User: The target is the Fe-containing alcohol dehydrogenase-like C-terminal domain-containing protein from bacteria.

Target sequence: MFSIPHGVICACLLPHVMEVNVKALQRIGTLEFLSRYDEVARLLTGKPDAGATHGIDWIHDLCNALDVAPLFEFGITEAHFPEMIAGAKRASSMKGNPVELTDEELMEILRKAV

Starting minibinder: SEWRRWLEADEGDPIYFSLMKALLVLFALAGDDDDDDDDDDDADDRVADAAAEILRAYRNFRRAGLVTPALAEEFDEVAARRPPLTRRALARQ

In silico complex, binder last:
Amino acid sequence: MFSIPHGVICACLLPHVMEVNVKALQRIGTLEFLSRYDEVARLLTGKPDAGATHGIDWIHDLCNALDVAPLFEFGITEAHFPEMIAGAKRASSMKGNPVELTDEELMEILRKAV
Amino acid sequence: SEWRRWLEADEGDPIYFSLMKALLVLFALAGDDDDDDDDDDDADDRVADAAAEILRAYRNFRRAGLVTPALAEEFDEVAARRPPLTRRALARQ
Repeated sequence: MFSIPHGVICACLLPHVMEVNVKALQRIGTLEFLSRYDEVARLLTGKPDAGATHGIDWIHDLCNALDVAPLFEFGITEAHFPEMIAGAKRASSMKGNPVELTDEELMEILRKAV
Repeated sequence: SEWRRWLEADEGDPIYFSLMKALLVLFALAGDDDDDDDDDDDADDRVADAAAEILRAYRNFRRAGLVTPALAEEFDEVAARRPPLTRRALARQ
């Protein structure tokens, strides 16, 4: 689709994906996966009392410090979102994203990153 | 299509795999600053601090057994390419 390094796209999306996943898990009430995000936060920050939001903030701060560009600077626009969402839904439903995200939630990720 | 292909690259836990892959990319970005040698000491400090934070987080995940051998090898390779900034930043930890 684009000649953008695959990992750069992942880094751009990461904080938004984590944020939306945590909100979706809270909506469903799946405590096991929420506790995994708390564990992730403790490992990222090195702080034993960290919760998921602290991990998300840590990643935002990291991306800001490194000037990670938004998706539009890579030539991605809202016209591309339907294809990206279709691909994400197949991967999510088959490969174990901890929650099946709605179309609205997937759109939220892409709009926050663009 | 590239987004979907990336999500399917690992059959393990996608939370940890995606996170580690993104941290690897960010770590590489922290070292890929060949134009900014003489301009902005504050930007260099921010980048060095970011690299140190990534390395510390990576070590925590590796110690917890959450990094595959393939990702650990990629991370060690990137770390070998950027000793000056990484070593200076590590002195702060």

Expert: All structures and binding effects here are model predictions, so experiments might show something different.

User: What happens on changing the binder's glutamate 8 to tyrosine and arginine 56 to asparagine?

Expert: Glu8 has no steady contact, while Arg56 hydrogen-bonds to the backbone of target Leu44 and Thr45. The modelled interaction stays about level. Neither new residue engages the target, suggesting those bonds are dispensable. The starting design is kept.

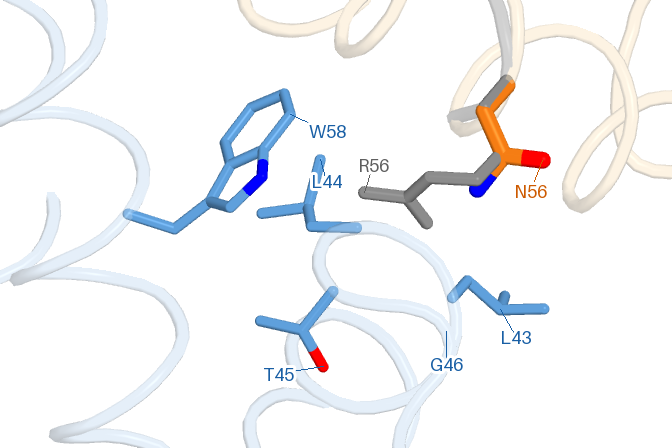
Arginine 56 (gray) to asparagine (orange), with target residues including Leu44 and Thr45 in blue. Here and below, any dashes link polar atoms that lie close in one sampled model; the text counts only contacts that most of the models share.

User: What about tryptophan 6 to tyrosine with leucine 26 to methionine?

Expert: Trp6 touches target His6, and Leu26 sits against target Ala11, Leu62 and Leu66. The calculation has no clear preference, so neither is kept. Tyr6 loses its contact, while Met26 keeps leucine's partners and adds target Val68, so a flexible hydrophobic chain seems acceptable there.

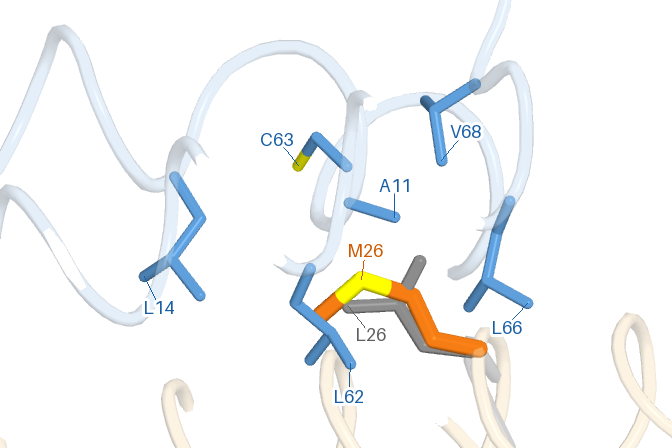
Leucine 26 to methionine, among target Ala11, Leu62, Leu66 and Val68.

User: And methionine 20 to glycine?

Expert: Met20, in helix 2, has no stable target partner. This mutant is favored by the calculation and becomes the best design so far. Gly20 makes no contact either, but the binder shifts: its Asp10 meets target Lys95, and its Pro14 leaves target Gly96. Any benefit is probably indirect.

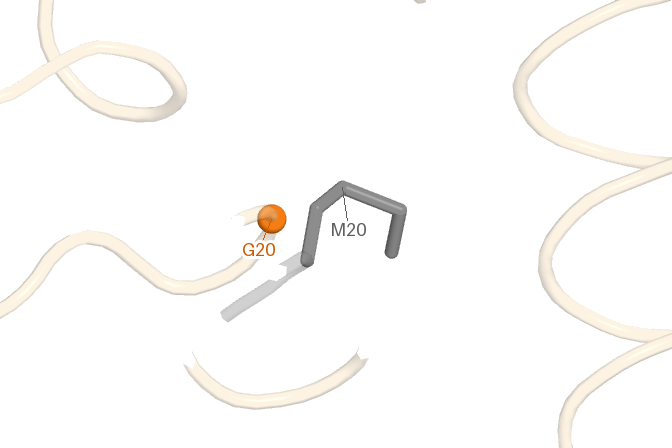
Methionine 20 to glycine, with no target residue close enough to draw.

User: With Gly20 in place, what does serine 18 to glutamine do?

Expert: Ser18, also in helix 2, lacks a lasting contact. The modelled interaction gets weaker. Gln18 only grazes target Val17, Gly96 and Asn97, and binder Leu19 loses target Leu14. The longer side chain may nudge the helix out of place.

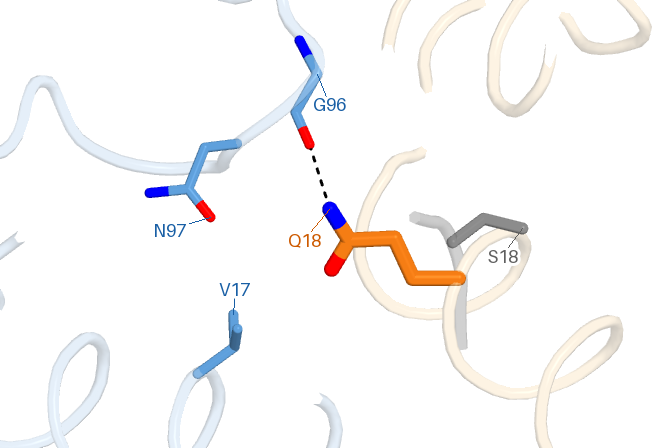
Serine 18 to glutamine, near target Val17, Gly96 and Asn97.

User: How about isoleucine 15 to proline with leucine 26 to isoleucine?

Expert: Ile15 touches target Ala88 and Leu110; Leu26 touches target Ala11, Leu62, Cys63 and Leu66. The pair is disfavored by the calculation. Pro15 loses both partners, and Ile26 keeps only Ala11 and Leu62. Lost packing at either position could be responsible.

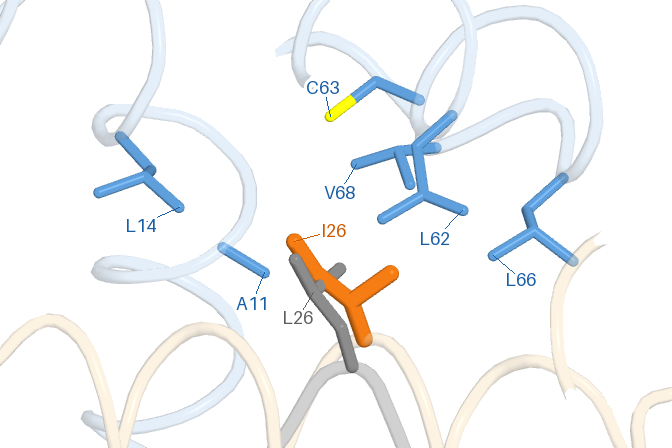
Leucine 26 to isoleucine, with target Ala11, Leu62, Cys63 and Leu66.

User: And isoleucine 15 to leucine with phenylalanine 17 to tyrosine?

Expert: Ile15 again starts on target Ala88 and Leu110, and Phe17 on target Cys10. The modelled interaction weakens. Leu15 relocates to target Arg36, Tyr37 and Val40, while Tyr17 disengages. Even conservative substitutions can apparently reseat the binder, though their effects cannot be separated here.

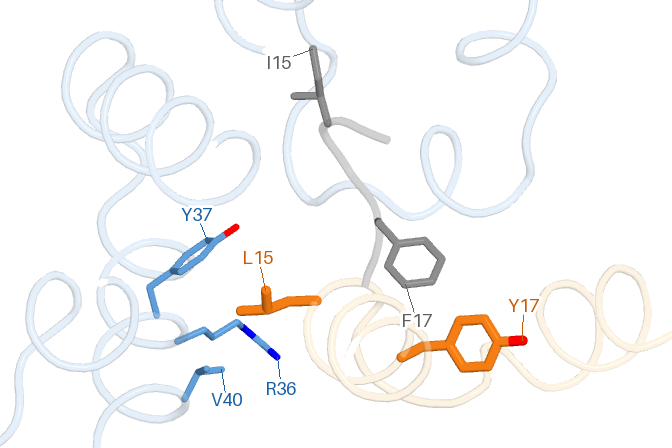
Isoleucine 15 to leucine and phenylalanine 17 to tyrosine, with target Arg36, Tyr37 and Val40 and the old binder overlaid on the new pose.

User: What does tyrosine 16 to alanine do?

Expert: Tyr16, in helix 2, nestles among target Ala88, Ser92, Asn97, Leu101 and Leu106. The calculation disfavors this mutant. Ala16 holds none of them, probably because a methyl group cannot fill the ring's space.

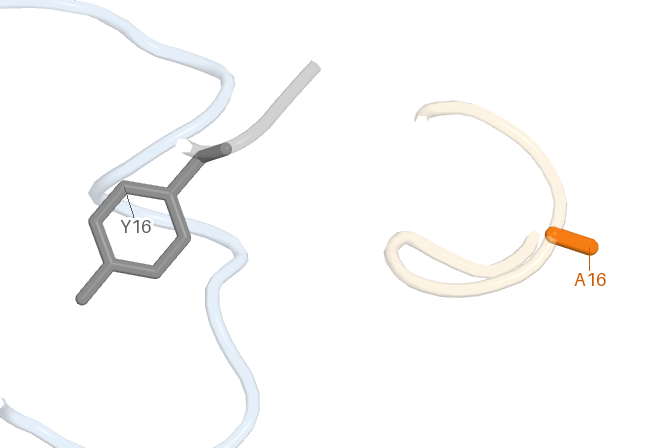
Tyrosine 16 to alanine, with the old binder overlaid on the new pose.

User: And aspartate 13 to phenylalanine?

Expert: Asp13, in a loop, rests against target Ala88 and Ala91. The modelled interaction is essentially unchanged, and aspartate stays. Phe13 finds no steady partner, so those contacts seem to matter little.

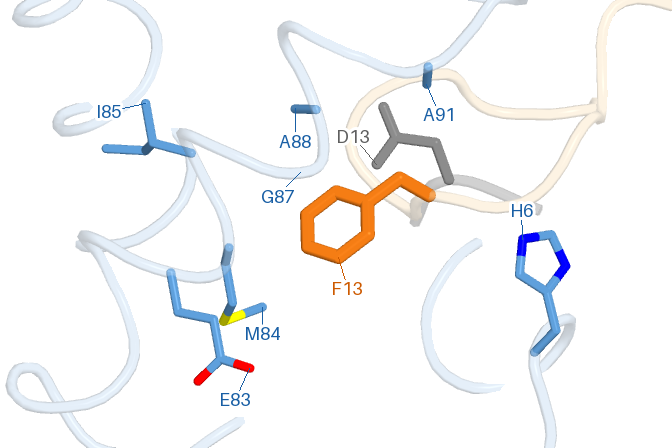
Aspartate 13 to phenylalanine, near target Ala88 and Ala91.

User: What about alanine 22 to glycine?

Expert: Ala22, in helix 2, lies against target Leu14. The modelled interaction gets weaker. Gly22 scarcely reaches that leucine, and the binder moves. Removing the methyl probably costs both packing and helix stability.

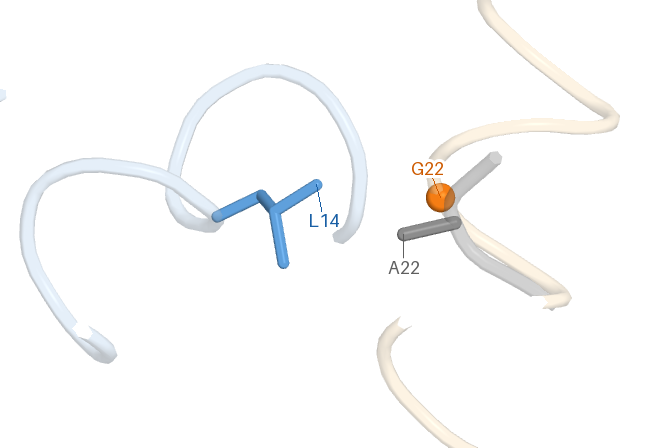
Alanine 22 to glycine, beside target Leu14.

User: Suppose we combine valine 47 to glycine, arginine 56 to glutamine, asparagine 60 to aspartate and phenylalanine 61 to arginine?

Expert: All sit in helix 3. Val47 touches target Leu66, and Arg56 brushes target Leu44, Thr45 and Trp58. Asn60 hydrogen-bonds to target Leu43's backbone, and Phe61 covers target Val40, Leu43 and Leu44. The mutant is strongly disfavored by the calculation. It cannot be placed reliably, so its contacts are unknown. Charges facing a hydrophobic patch and a helix-loosening glycine are plausible causes.

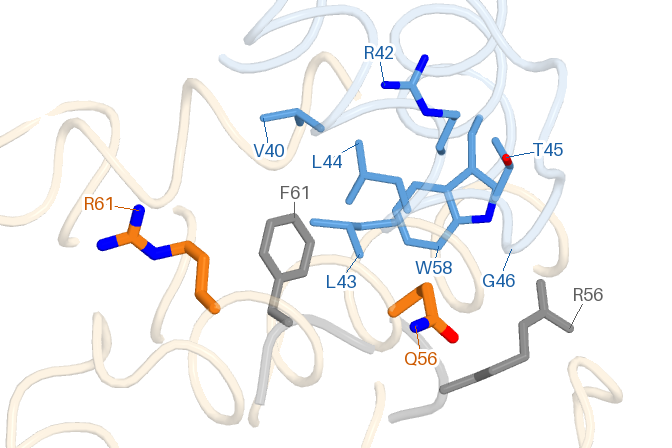
Phenylalanine 61 to arginine and arginine 56 to glutamine, overlaid on the earlier pose near target Val40, Leu43 and Leu44.

User: And tryptophan 3 to asparagine?

Expert: Trp3, in helix 1, lies across target Arg36, Glu39 and Val40. The calculation disfavors the substitution. Asn3 holds no steady contact, presumably being too small and polar to replace the ring.

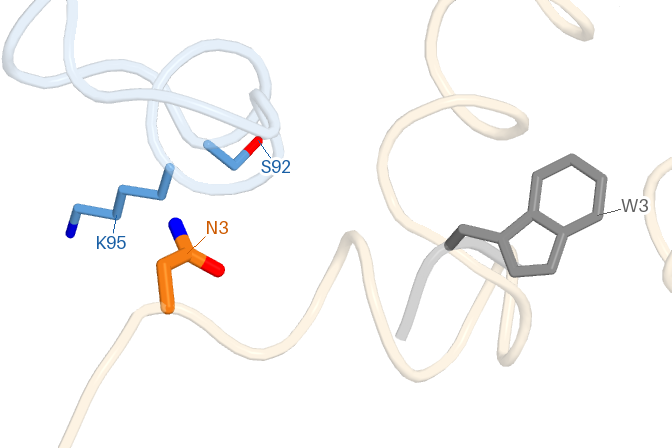
Tryptophan 3 to asparagine, with target Ser92 and Lys95 and the old binder overlaid on the new pose.

User: What about aspartate 33 to leucine with aspartate 39 to alanine?

Expert: Neither Asp33, in helix 2, nor Asp39, in a loop, engages the target. The modelled interaction gets stronger, and both substitutions join Gly20 in the best design so far. Leu33 reaches target Leu66, while Ala39 stays free. Extra hydrophobic packing may explain the gain, though removing negative charge could contribute.

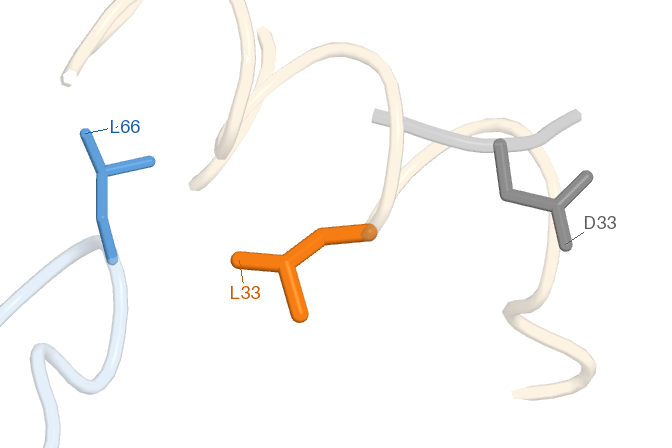
Aspartate 33 to leucine beside target Leu66, with the old binder overlaid on the new pose.

User: From there, what does leucine 7 to alanine do?

Expert: Leu7, in helix 1, has no stable partner in this design. The calculation rates the mutant about equal, so leucine stays. The binder shifts, but Ala7 also makes no contact, suggesting this side chain contributes little.

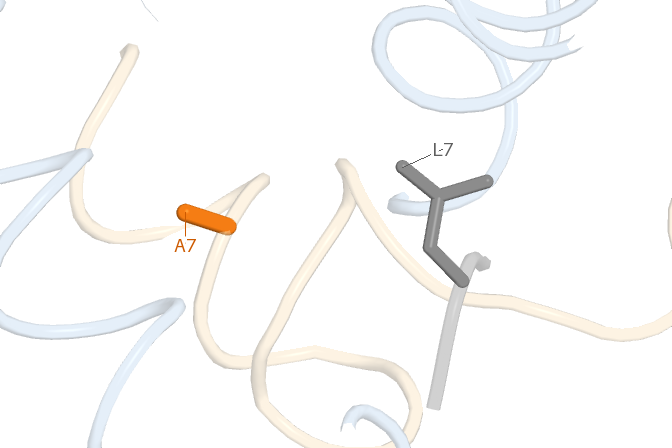
Leucine 7 to alanine, with the old binder overlaid on the new pose.

User: And valine 25 to alanine?

Expert: Val25, in helix 2, touches target Gly7 and Val8. The modelled interaction hardly changes, and valine is retained. Ala25 keeps only Gly7, so the Val8 contact appears optional.

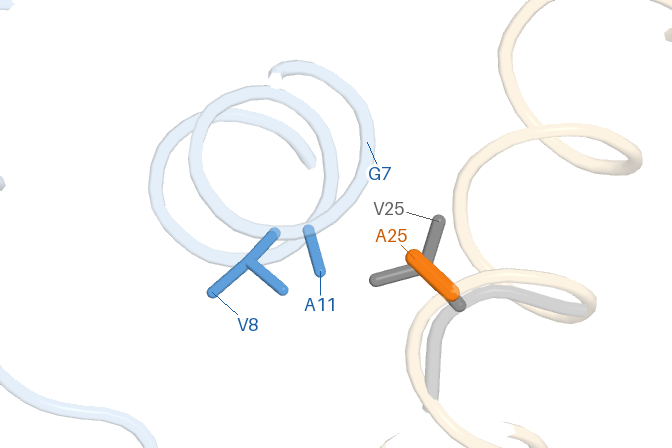
Valine 25 to alanine, near target Gly7, Val8 and Ala11.

User: How about proline 14 to alanine, leucine 19 to isoleucine, aspartate 44 to arginine and glutamate 53 to arginine?

Expert: Pro14 and Asp44 lack steady contacts. Leu19 touches target Leu14 and Leu44, and Glu53 hydrogen-bonds to target Trp58. The calculation favors this mutant, making it the best design so far. Ile19 adds target Met18 and Val40. Ala14 skims target Gly96, Arg53 skims target Trp58, Leu62 and Ala65, and Arg44 stays free. As the binder shifts, its Ile15 gains target Phe33 and Arg36, and its Tyr16 gains target Glu39. Broader helix 2 packing is a likely reason, but no single substitution can be credited.

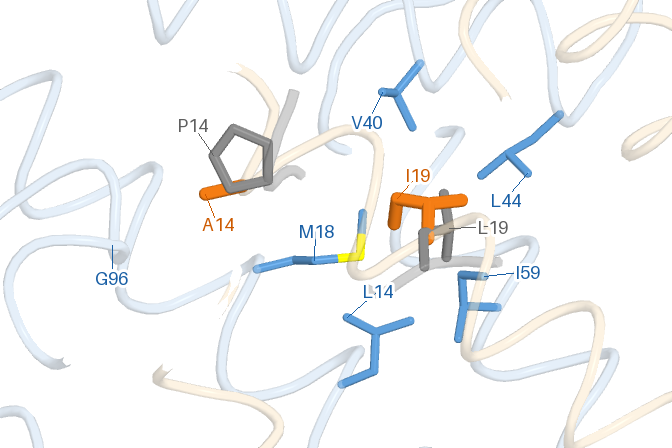
Leucine 19 to isoleucine and proline 14 to alanine, with target Leu14, Met18, Val40, Leu44 and Gly96.

User: What of glutamate 11 to glutamine, leucine 26 to glutamine, aspartate 32 to tyrosine and phenylalanine 61 to isoleucine?

Expert: Glu11 brushes target Lys95 and Gly96, and Asp32 is free. Leu26 contacts target Ala11, Leu62, Cys63 and Leu66, while Phe61 covers target Val40, Leu43 and Leu44. The modelled interaction gets much weaker. Gln26 retains only Ala11 and Leu62, Ile61 only Leu43, and Gln11 and Tyr32 have no steady partners. A polar group at 26 and a smaller one at 61 probably erode the hydrophobic interface, though neither is tested alone.

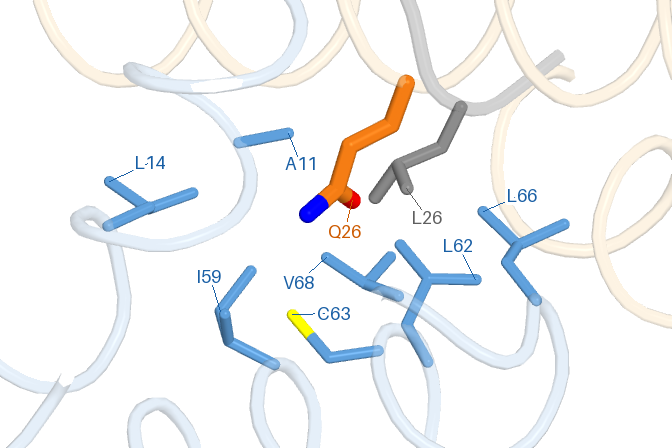
Leucine 26 to glutamine, among target Ala11, Leu62, Cys63 and Leu66.

User: And glycine 12 to isoleucine?

Expert: Gly12, in a loop, hydrogen-bonds through its backbone to target Arg36. The calculation shows little difference, and glycine stays. Ile12 loses that bond, but binder Asp13 forms a salt bridge with the same arginine, which may compensate.

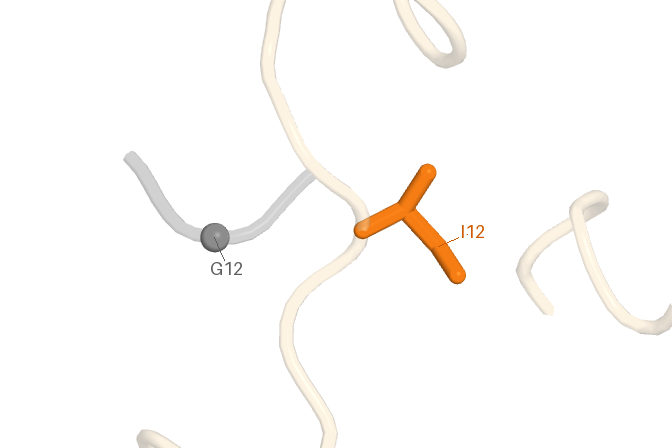
Glycine 12 to isoleucine, with the old binder overlaid on the new pose.

User: Which design is best overall?

Expert: The calculation strongly favors this one over the start: SEWRRWLEADEGDAIYFSIGKALLVLFALAGDLDDDDDADDDARDRVADAAARILRAYRNFRRAGLVTPALAEEFDEVAARRPPLTRRALARQ

It carries Ala14, Ile19, Gly20, Leu33, Ala39, Arg44 and Arg53, and its interface is predicted with confidence.

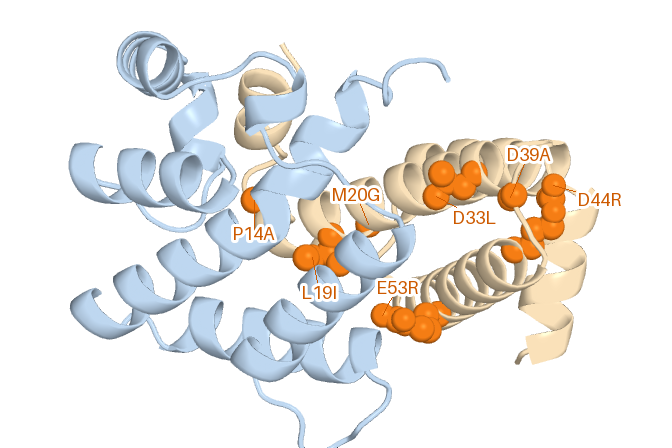
The final complex, with the target pale blue, the binder pale orange and substituted side chains as orange spheres.

User: What does this target want from a binder?

Expert: The predictions favor a hydrophobic face across binder helices 2 and 3. Aliphatic side chains suit position 19, against target Leu14, Met18, Val40 and Leu44; position 26, against target Ala11, Leu62, Cys63 and Leu66; and position 33, also against Leu66. Phenylalanine at 61 covers target Val40, Leu43 and Leu44. Polar contacts accompany this face: binder Arg46 pairs with target Asp67, and binder Asn60 bonds to target Leu43's backbone.

The predictions also favor keeping the binder's aromatic Trp3 and Tyr16, and probably Ile15, although their partners vary with the pose. They argue against shrinking those rings, glutamine at 18 and glycine at 22, even though glycine is favored at 20. Less certainly, since the substitutions come in groups, they disfavor polar or beta-branched residues at 26 and charged or smaller ones at 61.